# An antibody Fv against Digenea profilin

The target is profilin from Digenea: MTTYPYYNPWEAHCRSLLENHHELEALCICDHENHILGAAYTRLEFENLSTVESYQVKPLVMLLGAAKPGKSSVYFLGDHYLVVHTDKESIAAKSGRKSLFLRTTSSLHIIGLNMESDGQGKHDGGKDAMCAIHDYFEAADF

The starting Fv, with heavy (HC) and light (LC) chains each numbered sequentially, is: VH: QITLKESGPTLVKPTQTLTLTCTVSGFSLTHFNVHWIRQPPGKALEWLGVIWADGNTDYNAAFMSRLTITKDNSKNQVVLTMNNMDPVDTATYYCARSTSIFLVFRYWGQGTLVTVSS VL: DIQMTQSPSSLSASVGDRVTITCKASQDVKDYLAWYQQKPGKAPKLLIYDASRLLTGVPDRFSGSGYGTDFTFTISSLQPEDIATYFCQQSEELPLTFGQGTKLEIK

The predicted pose of the binder on its target:
Amino acid sequence: MTTYPYYNPWEAHCRSLLENHHELEALCICDHENHILGAAYTRLEFENLSTVESYQVKPLVMLLGAAKPGKSSVYFLGDHYLVVHTDKESIAAKSGRKSLFLRTTSSLHIIGLNMESDGQGKHDGGKDAMCAIHDYFEAADF
Amino acid sequence: QITLKESGPTLVKPTQTLTLTCTVSGFSLTHFNVHWIRQPPGKALEWLGVIWADGNTDYNAAFMSRLTITKDNSKNQVVLTMNNMDPVDTATYYCARSTSIFLVFRYWGQGTLVTVSS
Amino acid sequence: DIQMTQSPSSLSASVGDRVTITCKASQDVKDYLAWYQQKPGKAPKLLIYDASRLLTGVPDRFSGSGYGTDFTFTISSLQPEDIATYFCQQSEELPLTFGQGTKLEIK
């Protein structure tokens, strides 16, 4: 495929992580000030991630430590997600067939998305992939 | 709602210059790419070119000598200019949106038929 | 340029039939192959991308397969609303190129 020659090291890294974690279909990495470092997607339905901005990430990040499963919700890139799981480092949320994940490291917020096709258990697979990606960045001191 | 709409003349004489404007809504031209694609009556689609989000362009070599694509991000407009029109250029002209990753087209304009005739 | 050749150029089938259309690329396009439906007077509608991925909202009777140069598009049970022309498109390289189309009619 012919690609437009523009290089963002964080975007390239997101693409590599998605290639190694097929349960996720979109990934965005930002710093703790919510500056977008990079994003990538492998499912066309997540194309709006290419336009994500800090102000859209901030409401999701603000739910860390404050969200209540089954009660808290957040709007992200055109969908309303209901929080279904949370702990001190993570949020998992659903909007129909779509899942939204947040995990935080010492320096990064990692946002993942996937979408169920015909009842495949992708929510739990996505959570596991997010844990693996979190551990990858922690091991690299991010 | 993502939309694209082509506007401009529907009748052009041979040798004249065609100018078509694609007006977009529901997305930013700084984030998505816009292509021009034409379809002669009863024939296959022909890709003419693209203007990328950053403003660079790529053209089909078959049309490159007489084809220019420009845009105005603040006006949400992409403009096709095609010089030296000929009756074989009679076609429906479409603009369509892609991302950089998937050069496929979920969103098309309705198309405008341009007839090139004396 | 990569040439895309479809067969057949036209096809007539009955409601409920399985319909198969093929597309051949003159060079390896891997799985960068899309299928479109086009009804008279309308812009094409994307059905399938990456050879086999069905776009959300497209009925599951549509499917695609293939890799490299040989691709197949299938309608598992033809419906009256499927009367249209179907095109393949490669996106491996510029210029993007399209098949000449297969006109599908119902008997």

All structures and outcomes here come from computational prediction rather than measurement, and real binding may differ.

## The heavy chain at the target's Y41 strand

Trial 1, HC I101Q, ranks higher than the starting design and becomes the reference. Isoleucine only rests against target Y41. Glutamine keeps that contact, extends to target A40 and hydrogen-bonds to the backbone of A39 and Y41, so the gain probably comes from satisfying exposed polar groups along this strand.

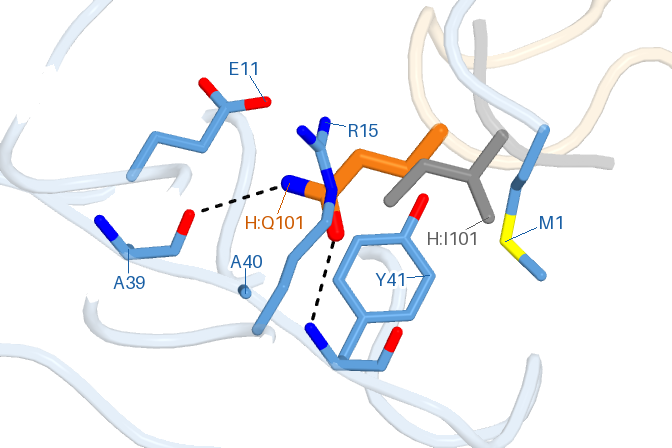
HC I101Q beside target A39, A40 and Y41, with the old side chain gray, the new one orange and target residues blue. Throughout, dashed lines are the polar contacts of just the one model drawn; some don't hold up in repeat predictions, and the text doesn't count them.

Trial 2 pairs HC F32E with HC T99S and ranks far lower. The glutamate hardly reaches target T51, where the phenylalanine sat, while serine keeps the hydrogen bond to target Y41 but loses threonine's packing. Reduced nonpolar contact is a plausible cause, though neither substitution is tested alone.

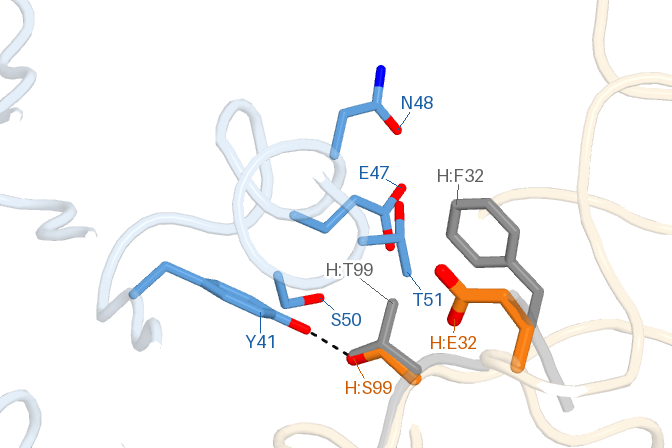
HC T99S and HC F32E with target Y41, E47 and T51.

## Both chains around target L44 and E47

In trial 3, LC Y32F and LC Y49W are predicted to destabilize the complex greatly. In the reference, these tyrosines lie against target M1 and L44, respectively, each hydrogen-bonding to its partner's backbone. Both replacements lack the hydroxyl, which may matter, but the variant cannot be placed reliably enough to tell.

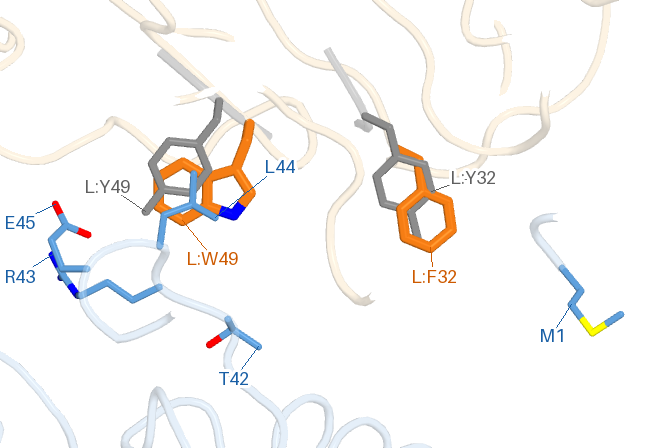
LC Y49W and LC Y32F with target M1, L44 and E45.

HC Q101R with HC R106A, trial 4, ranks lower. HC R101 still touches target Y41 but gives up the backbone hydrogen bonds. HC A106 loses both the salt bridge to target E47 and the hydrogen bond to the target L44 backbone. Losses at either site could account for the drop.

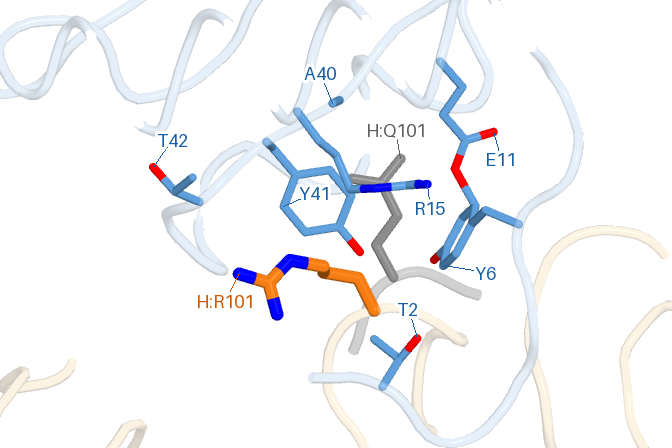
HC Q101R among target E11, R15, A40 and Y41.

Trial 5 combines HC D54Y, HC Q101Y and LC Y49M, and ranks much lower. The outgoing residues hydrogen-bond to target Y4, the A39 and Y41 backbone, and the L44 backbone, respectively. No dependable binding geometry emerges, so the contacts cannot tell us which substitution is costly.

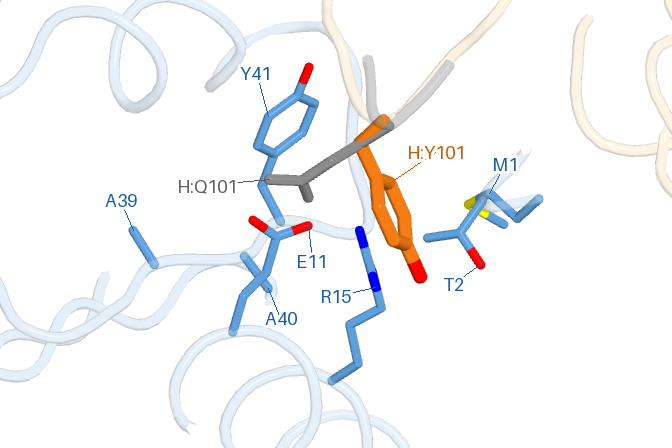
HC Q101Y, laid onto the earlier design's pose, near target E11, R15, A40 and Y41.

With HC H31N, LC Y49R and LC D50S, trial 6 also ranks far lower. In the reference, HC H31 contacts target T51 and E53, LC Y49 holds target L44, and LC D50 only grazes target M1 and T42. The variant's placement is again uncertain. Every replacement of LC Y49 shares this result, suggesting that this framework tyrosine matters, although other substitutions always accompany it.

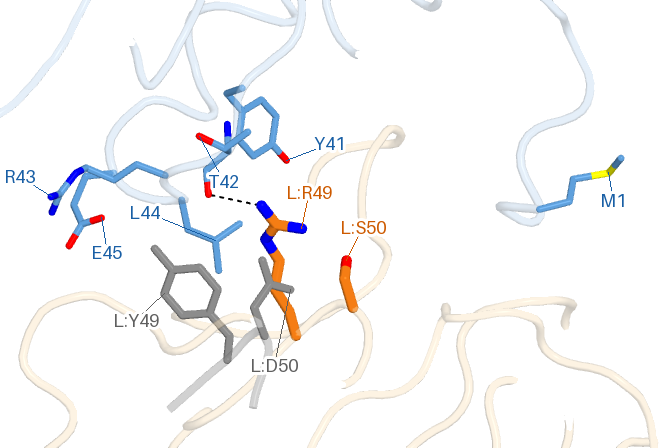
LC Y49R and LC D50S with target M1 and the stretch from Y41 to E45.

Trial 7, HC R97N plus LC L94N, is predicted to destabilize the complex. The short, neutral HC N97 loses the salt bridge to target E47. LC L94 has no persistent contact in this reference, and its replacement merely brushes target T2, making the missing charge pair the likelier explanation.

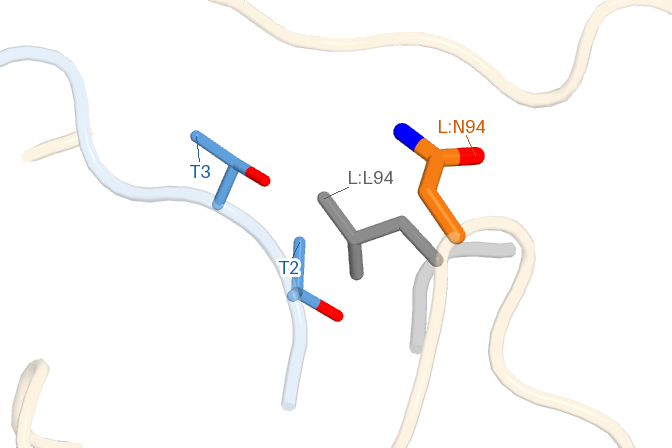
LC L94N beside target T2 and T3.

## CDR-H3 at the target's N-terminus and E11 helix

Trial 8 introduces HC W52V, HC S100H and LC V29I, and ranks higher; all three pass into the reference. Where HC S100 only skims target Y4, histidine meets target Y6 and E11, hydrogen-bonding to E11 and, through its own backbone, to target T3. HC V52 gives up tryptophan's contact with target Y4 in this model, and LC position 29 has no steady partner either way. Histidine's longer polar reach is the most visible explanation, but its effect is not isolated.

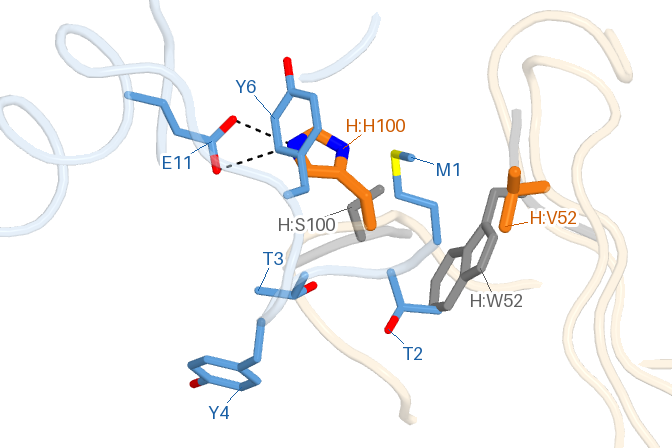
HC S100H and HC W52V with target T3, Y4, Y6 and E11.

In trial 9, HC T99N and HC Q101Y are predicted to stabilize the complex, and both join the reference. HC N99 keeps the hydrogen bond to target Y41, adds another to target E47 and fits against both residues. HC Y101 trades glutamine's backbone bonds for a hydrogen bond to target E11 and contact with target R15, while still covering A40 and Y41. Each side chain thus links the strand to a helix, which may explain the gain. HC Q101Y also appears in trial 5, so that drop probably reflects its companions or its earlier surroundings.

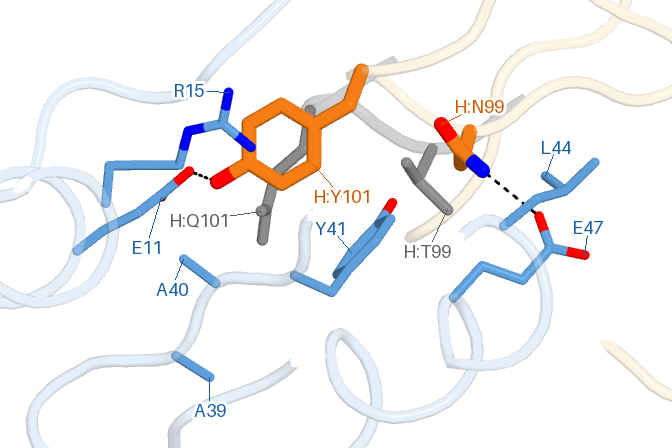
HC Q101Y and HC T99N with target E11, R15, Y41 and E47.

## CDR-L2 at target E25

Trial 10, LC R53Y alone, ranks lower. Arginine forms a salt bridge with target E25, hydrogen-bonds to the target T42 backbone and leans on target R43; tyrosine sustains none of this. Those interactions apparently outweigh any repulsion between the neighboring arginines.

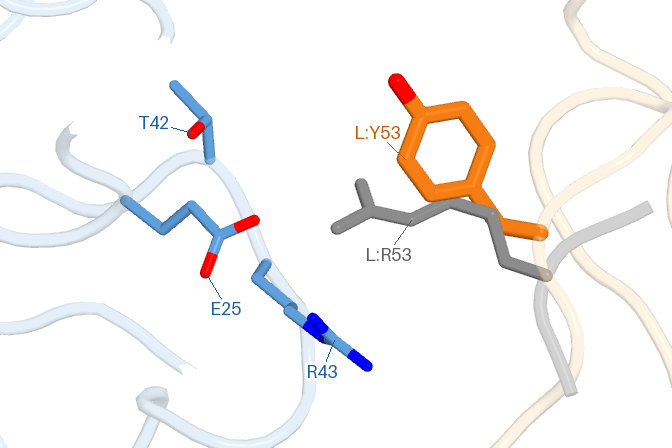
LC R53Y with target E25, T42 and R43.

## CDR-H3 and its neighboring loops

Trial 11 combines the reversions HC N99T and LC I29V with LC Y32K, and ranks lower. Threonine retains the hydrogen bond to target Y41 but only touches target E47. LC K32 loses the ring's contact with target M1, and LC position 29 remains unengaged. Hydrogen bonds from HC D58 and HC H100 to target Y4 also disappear, so the cost may be spread across several sites.

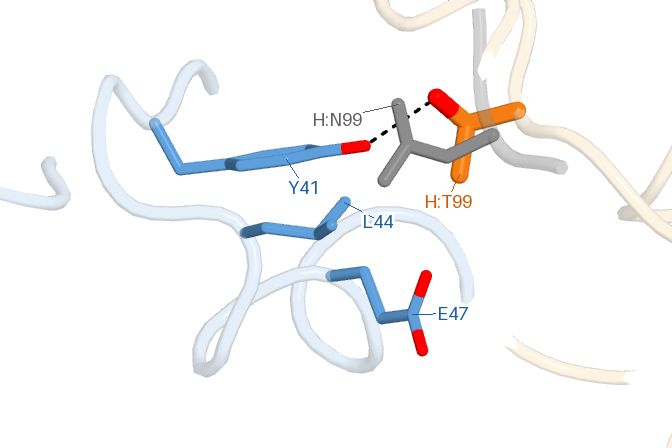
HC N99T with target Y41, L44 and E47.

HC D58P and HC F102I, in trial 12, are predicted to destabilize the complex. Isoleucine reaches the same target residues as phenylalanine: Y41, T42 and L44. Proline, however, loses aspartate's hydrogen bond and packing with target Y4. That points tentatively to HC D58P, though contacts also shift in CDR-H3, where HC Y101 loses its bond to target E11.

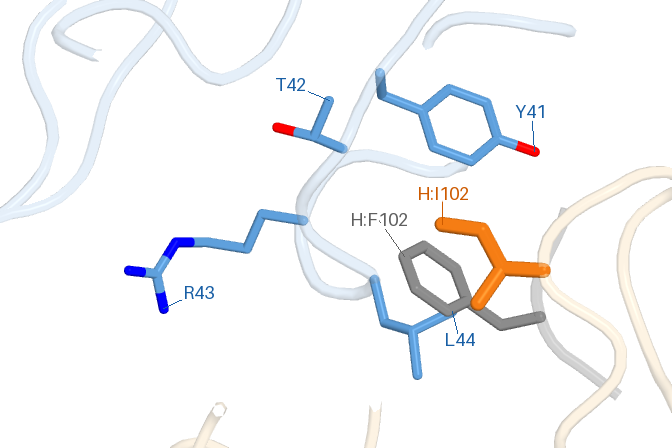
HC F102I beside target Y41, T42, R43 and L44.

Trial 13 makes HC N99T, HC R106E and LC S91G, and ranks far lower. In the reference, HC N99 and HC R106 both engage target E47, and LC S91 pairs backbone to backbone with target T2. Putting a glutamate opposite target E47 should be repulsive, but without a trustworthy model of this complex that remains an inference.

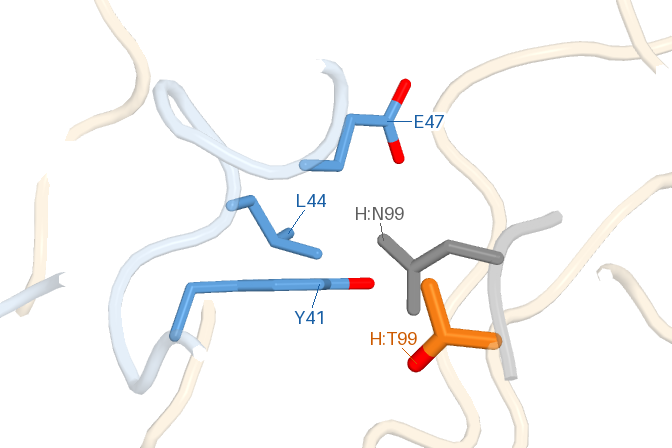
HC N99T near target Y41, L44 and E47.

On its own, HC N99F ranks lower in trial 14. The ring settles against target Y41 and S50 but cannot reproduce asparagine's hydrogen bonds to target Y41 and E47. Nearby, HC Y101 exchanges its bond to target E11 for one to the Y41 backbone. Polar pairing seems to suit HC position 99 better than hydrophobic bulk.

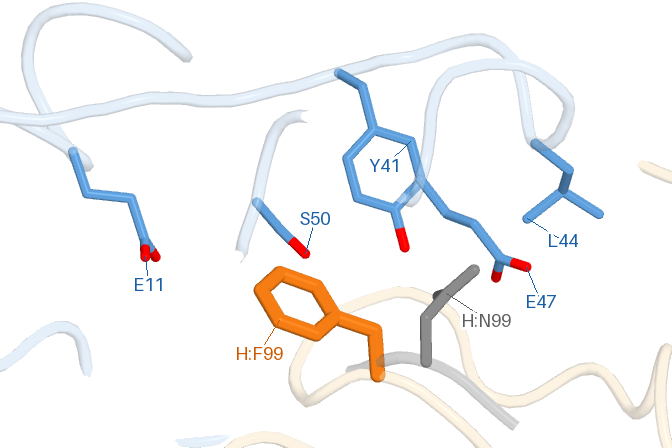
HC N99F among target Y41, E47 and S50.

For trial 15, HC Y101H with LC E92V, the prediction is a large destabilization. Histidine stays on target Y41 and hydrogen-bonds to target R15, but no longer engages target E11 or A40. Valine loses the hydrogen bonds that LC E92 makes with target M1 and T2. Since those to T2 use the binder's backbone, the loop or the target's terminus has probably shifted. Either substitution could contribute.

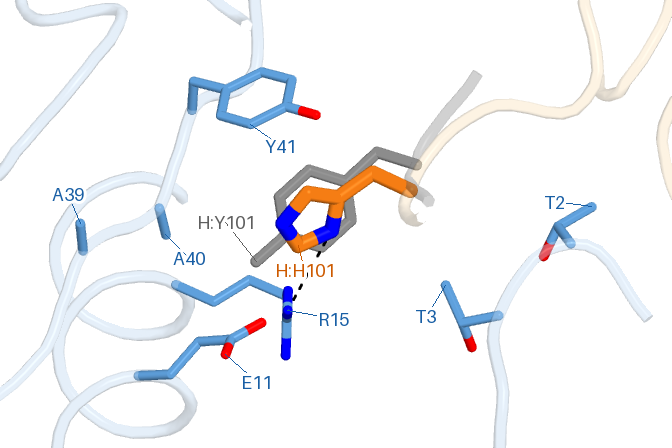
HC Y101H with target E11, R15, A40 and Y41.

## The whole interface

The best design is that of trial 9, which ranks far higher than the start, with moderate confidence in its predicted interface. It carries HC W52V, HC T99N, HC S100H, HC I101Y (by way of glutamine) and LC V29I.

Its sequence is: VH: QITLKESGPTLVKPTQTLTLTCTVSGFSLTHFNVHWIRQPPGKALEWLGVIVADGNTDYNAAFMSRLTITKDNSKNQVVLTMNNMDPVDTATYYCARSNHYFLVFRYWGQGTLVTVSS VL: DIQMTQSPSSLSASVGDRVTITCKASQDIKDYLAWYQQKPGKAPKLLIYDASRLLTGVPDRFSGSGYGTDFTFTISSLQPEDIATYFCQQSEELPLTFGQGTKLEIK

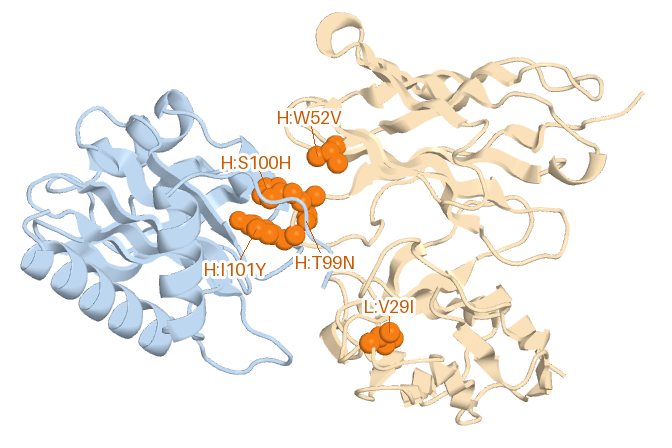
The final complex, with the target pale blue, the binder pale orange and side chains that differ from the start as orange spheres.

The predictions favor a CDR-H3 that combines packing around target Y41 with hydrogen bonding: a small amide at HC 99 for target Y41 and E47, polar rings at HC 100 and 101 for target E11, and a hydrophobic side chain at HC 102. They also favor arginines opposite the target's acids, with HC R97 and HC R106 at E47 and LC R53 at E25. At the edges, LC Y49 holds target L44, while LC Y32, LC E92 and HC D58 engage the target's N-terminal segment.

The clearest things to avoid, each tested alone, are exchanging the polar contacts of LC R53 or HC N99 for aromatic bulk. Combined substitutions also argue, less directly, against removing positive charge near target E47, replacing LC Y49 or giving up hydrogen bonds to the target's N-terminus.